# Editing a minibinder against an amidinotransferase

The target was an amidinotransferase, or possibly one domain of it. The site lay mainly along a helix, bordered by loop and strand residues.

Target sequence: MTDNLYVDPNALPPLDSFSRRSRDESVLFTTPTHFSVDYEINPYMVSGVDSSTANQQWHDLVSRYEDLADVSIMDVDAVWDDLSEVEVAPPGELPDITFCSNHALSLPDRDGFLLAQMATEERHDEPAYFKQWCTNRDIPTEQLRTDVPFEGCGDARWHPGRRLLWGGYGPRTDLEAYREIADRYDVGVVPLELTDDSYYHLDVCFSAIDEQTAVVCPDAFTDAGRKKLDTLFETLIEVSPEAAQDHFACNCHSLSGDVVVIEESNHQTIHALESHGYETLHVSTDEFMKAGGSVACMAFPY

Starting binder, 78 residues: VFRDFDLSSRDILEFLNALLNEYDDDARDRSGGRRSRRSRAREELFFSYLDALFLFLLELRRAARAARRRLDDDDDDH

The binder met this site with two helices, the first carrying positions 13 to 24 and the second the remaining contacts. Each mutant was made from the baseline, the best design so far, and compared with it. Every structure, and every gain or loss described, is a computational estimate rather than a measurement.

## E43->W + F54->M

Binder E43 hydrogen-bonded to target S51, and F54 lay against target W58, H59 and V62. Our calculations indicated that the pair strongly disfavored complex formation. No reliable pose emerged. Flexible methionine may have covered that largely hydrophobic patch poorly, or tryptophan may have been too bulky.

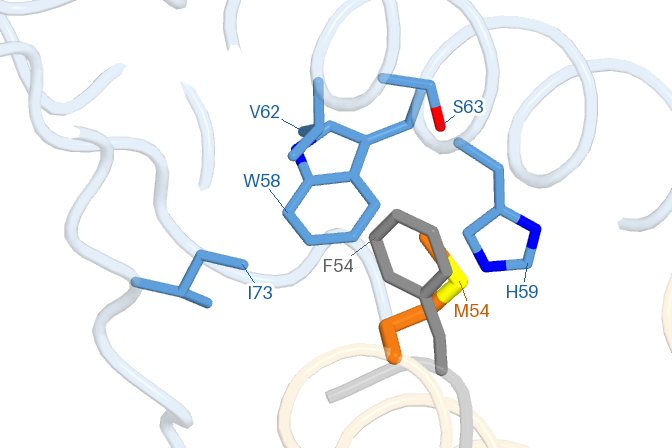
F54->M overlaid on the earlier pose near target W58, H59 and V62, with the old side chain gray, the new one orange and target residues blue. These views use one predicted model apiece and draw its polar contacts as dashes; the text follows the consensus of the predictions, so the two can differ.

## R62->K

Binder R62 formed a salt bridge with target E66 and a hydrogen bond to the V71 backbone. Predicted binding deteriorated with lysine. K62 kept the backbone bond but lost the salt bridge, and binder R61 traded its bridge to target D67 for contact with E66. Arginine's broad guanidinium group probably served both partners better.

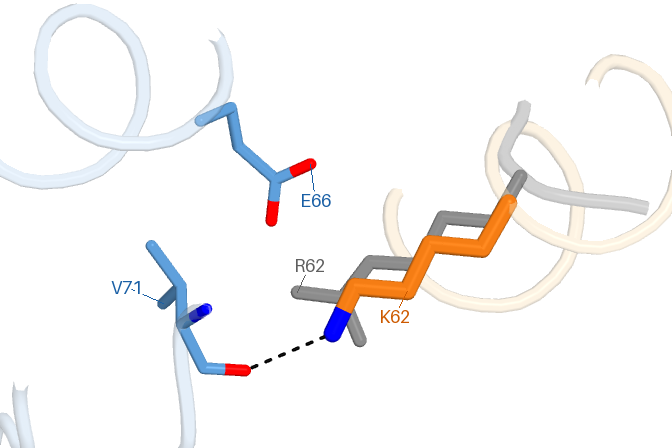
R62->K beside target E66 and V71.

## L55->F + R62->Y

Binder L55 touched target I73 and D75, while R62 held E66 and V71. These aromatic replacements seemed, in the model, very unfavorable to binding. The complex had no dependable pose; crowding at 55 or the lost charge at 62 could be responsible.

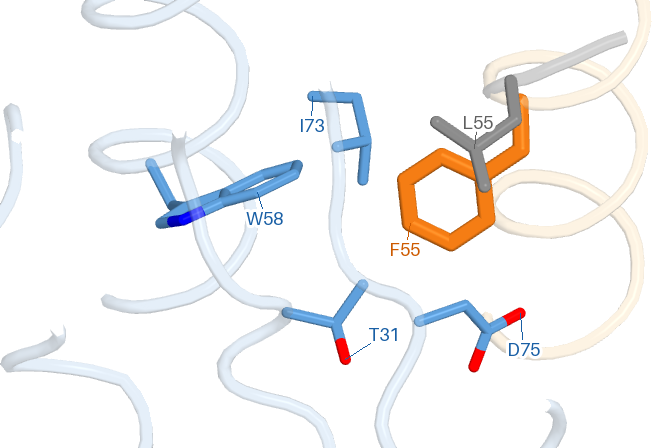
L55->F near target T31, W58, I73 and D75.

## L16->N

Binder L16 rested on target H59. With asparagine, computed binding went down. N16 still touched H59, and binder N17 gained a hydrogen bond to target Q56, but the R61 bridge disappeared. A polar amide likely made a poorer cover for the histidine ring.

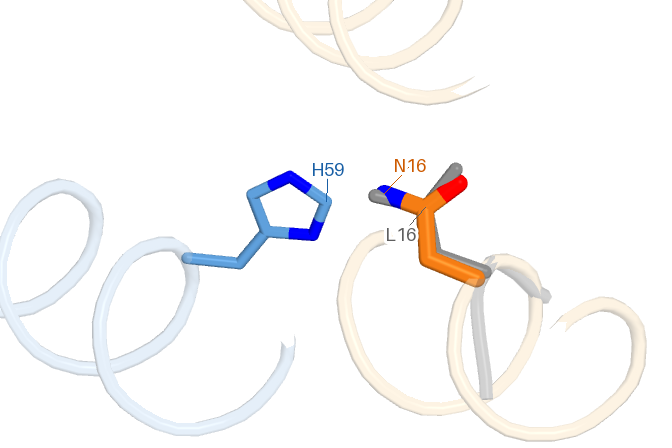
L16->N beside target H59.

## L13->E + N17->H

Binder L13 contacted target H59, D60 and S63, and N17 leaned on Q56. This mutant was a much weaker predicted binder than the baseline. H17 added a hydrogen bond to Q56, but E13 retained only D60, putting like charges together, and binder E44 lost its hydrogen bond to target H34. Repulsion is plausible, though neither edit was isolated.

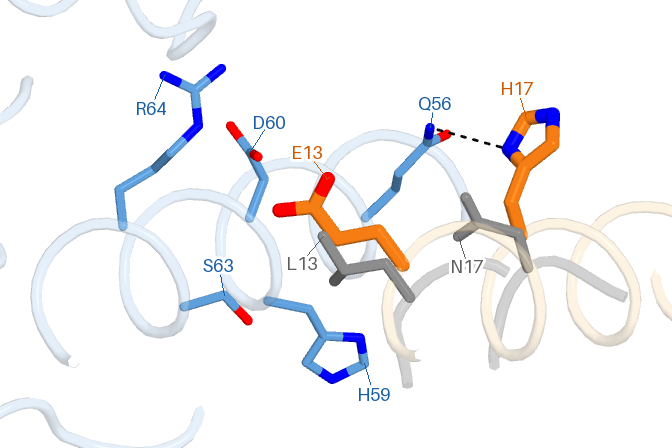
L13->E + N17->H near target Q56, H59, D60 and S63.

## L58->F + R62->I

Binder L58 and R62 both met target E66, the arginine also reaching V71. The calculations weighed heavily against complex formation after these edits, and left the pose uncertain. Isoleucine could make neither of arginine's polar bonds, although the larger ring at 58 may also have mattered.

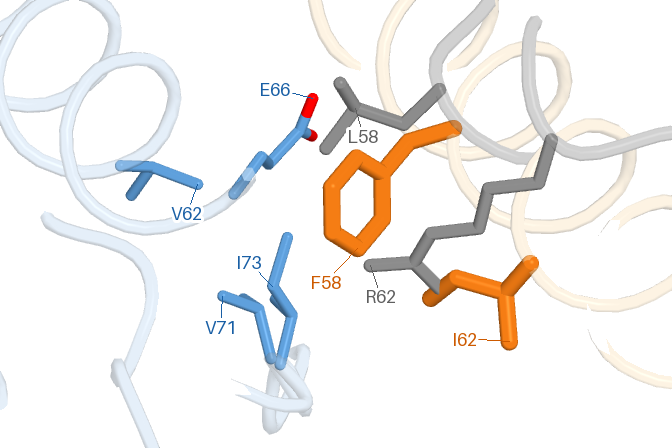
L58->F + R62->I near target V62, E66, V71 and I73.

## D24->K + R62->M

Binder D24 hydrogen-bonded to target S52, far across the site from R62 and its partners E66 and V71. Modelled binding deteriorated sharply, with no credible placement of the binder. Both polar attachments were altered at once, so their shares cannot be separated.

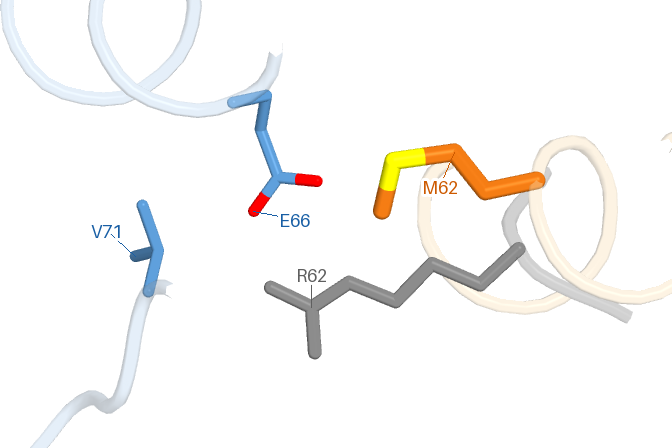
R62->M overlaid on the earlier pose beside target E66 and V71.

## N17->Y

Binder N17 sat against target Q56. Tyrosine here appeared highly unfavorable to predicted binding. Without a trustworthy pose, I can only suspect that the ring was too large for the space.

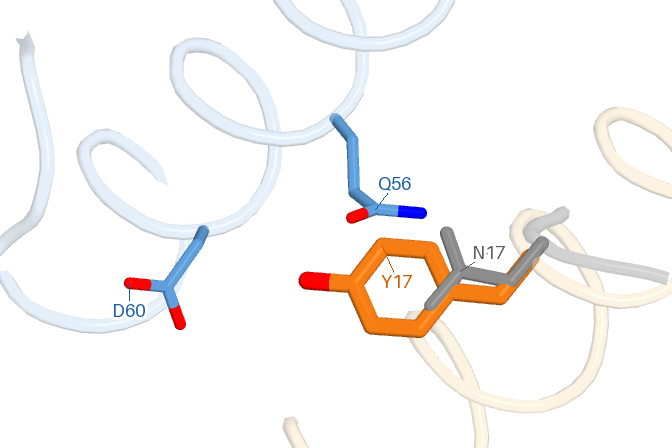
N17->Y near target Q56 and D60.

## F47->H

Binder F47 nestled among target T33, S51, S52 and N55. With histidine, expected binding fell steeply, and no convincing complex formed. Although those neighbors are polar, they apparently suited a broad nonpolar ring better than a smaller, polar one.

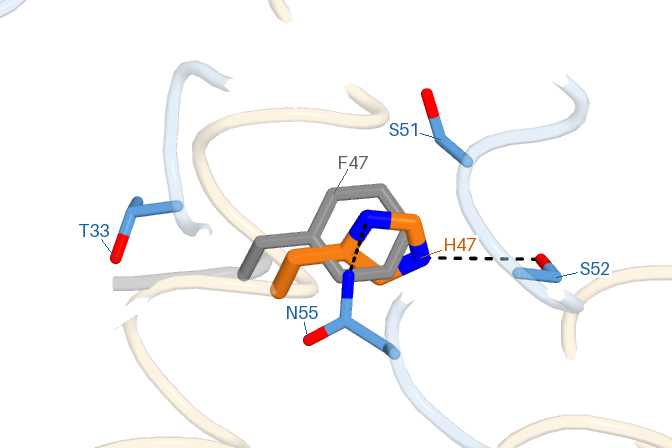
F47->H among target T33, S51, S52 and N55.

## N17->K

This edit also replaced the binder asparagine touching target Q56. The mutant came out as a weaker predicted binder than the baseline. K17 still touched Q56, so the contacts do not explain the loss.

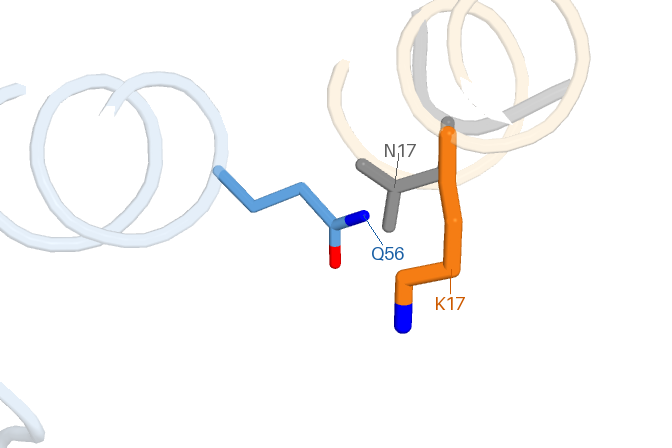
N17->K beside target Q56.

## E43->H

Binder E43 accepted a hydrogen bond from target S51. Our calculations indicated that histidine favored complex formation, and this mutant became the baseline. H43 kept the bond; binder L50 gained contact with target N55, and binder D51 with T33, while E44 lost its hydrogen bond to H34. Shedding a negative charge may have helped against this acidic target, or the helix may have seated better.

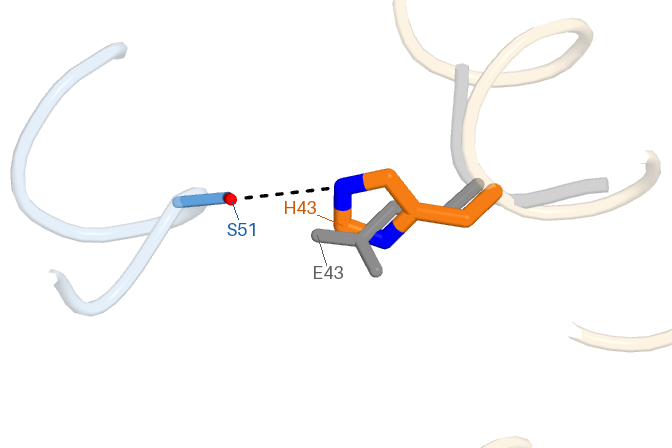
E43->H beside target S51.

## L13->Y

In the new baseline, binder L13 lay over target H59 and D60. Predicted binding worsened greatly with tyrosine, and the binder could not be placed reliably. The position probably preferred a modest aliphatic side chain.

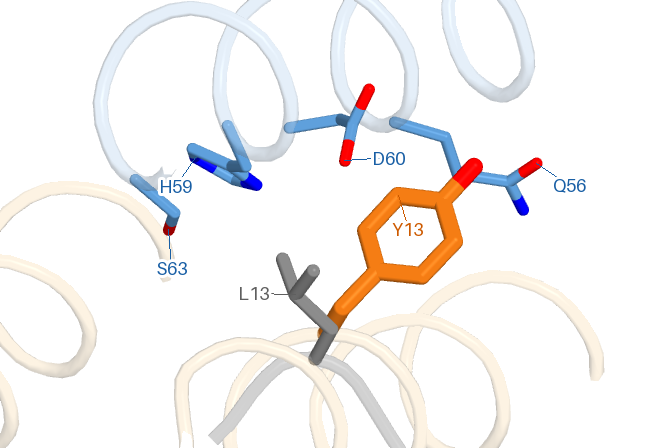
L13->Y near target Q56, H59, D60 and S63.

## F54->L + L55->Q

Binder F54 covered target W58, H59 and V62, while L55 touched I73 and D75. Together the edits seemed severely unfavorable to modelled binding, leaving no firm pose. Shrinking one side chain and making its neighbor polar presumably eroded the hydrophobic center of the interface.

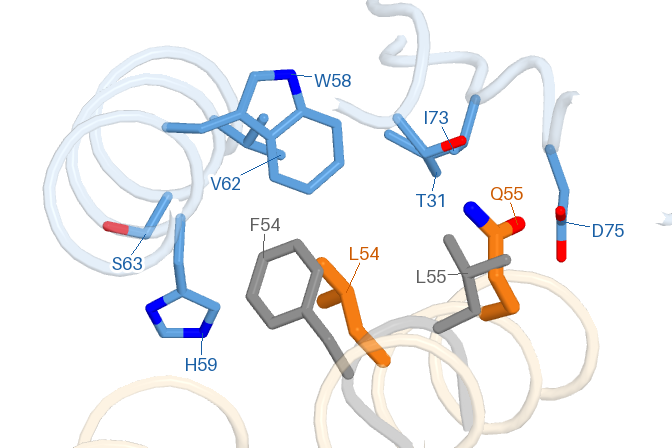
F54->L + L55->Q near target W58, H59, V62, I73 and D75.

## D51->N + L55->I

Binder D51 touched target T31 and T33, hydrogen-bonding to the latter's side chain and backbone; L55 met I73 and D75. Computed binding went up, and both edits joined H43 in the baseline.

N51 gave up the backbone bond but hydrogen-bonded to target T33, N55 and H59, while I55 kept leucine's partners. Binder L50 lost its contact with N55, and R61 its bridge to D67. An amide both donates and accepts hydrogen bonds, which could explain the gain, but isoleucine may have contributed too.

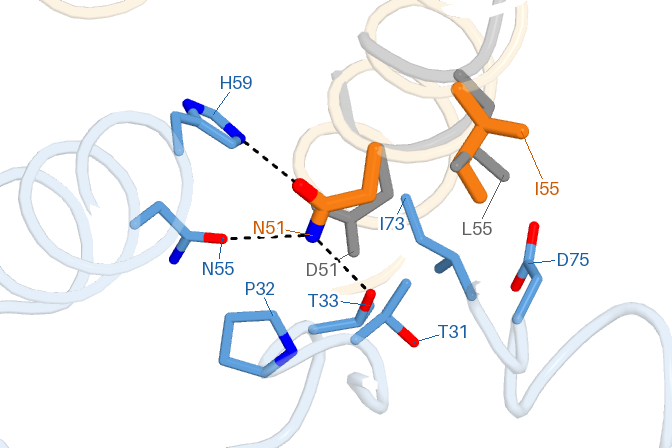
D51->N + L55->I near target T33, N55, H59, I73 and D75.

## L13->K + L58->D

Binder L13 contacted target H59 and D60, and L58 lay against E66. This mutant was predicted to bind more weakly than the baseline. K13 formed a salt bridge with D60 but left H59, and D58 brought negative charge close to E66. That repulsion or the lost nonpolar contact may have outweighed the bridge and new contacts of binder R40 with target Y39 and F54 with I73.

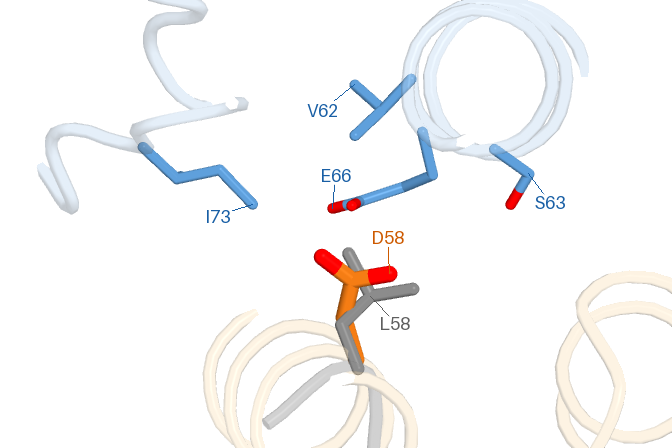
L58->D near target V62, S63, E66 and I73.

## The final design

The best design carried E43->H + D51->N + L55->I. It was predicted to bind far better than the start, with a confidently modelled interface in which binder R65 now bridged to target D67.

Final sequence: VFRDFDLSSRDILEFLNALLNEYDDDARDRSGGRRSRRSRARHELFFSYLNALFIFLLELRRAARAARRRLDDDDDDH

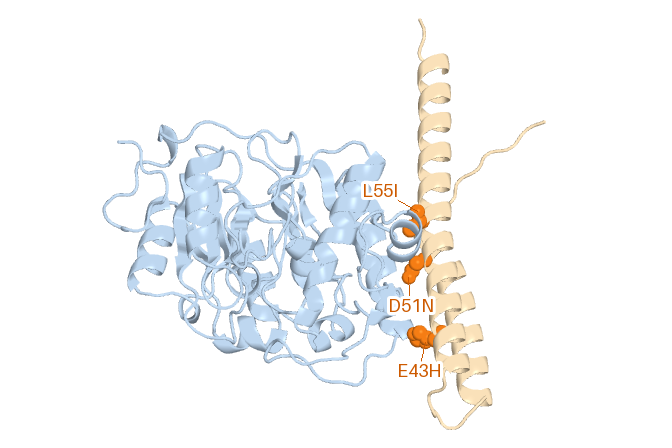
The final complex, with the target pale blue, the binder pale orange and side chains differing from the start as orange spheres.

## What this target wants

The predictions favored a nonpolar core on the binder: phenylalanine at 47 among target T33, S51, S52 and N55, and leucines at 13 and 16 over H59. Phenylalanine at 54 against W58, H59 and V62, and aliphatic residues at 55 and 58, also belonged to the best design, though these were only edited in pairs.

Around that core, they favored histidine at 43 for target S51, a compact asparagine at 17 for Q56, and arginine at 62 for E66 and the V71 backbone. Asparagine at 51, paired with isoleucine at 55, suited the polar group of target T33, N55 and H59.

They argued against tyrosine at 13 or 17, polar replacements at 16 or 47, and giving up R62. Acids facing target D60 or E66 also look best avoided, though that evidence came from paired edits.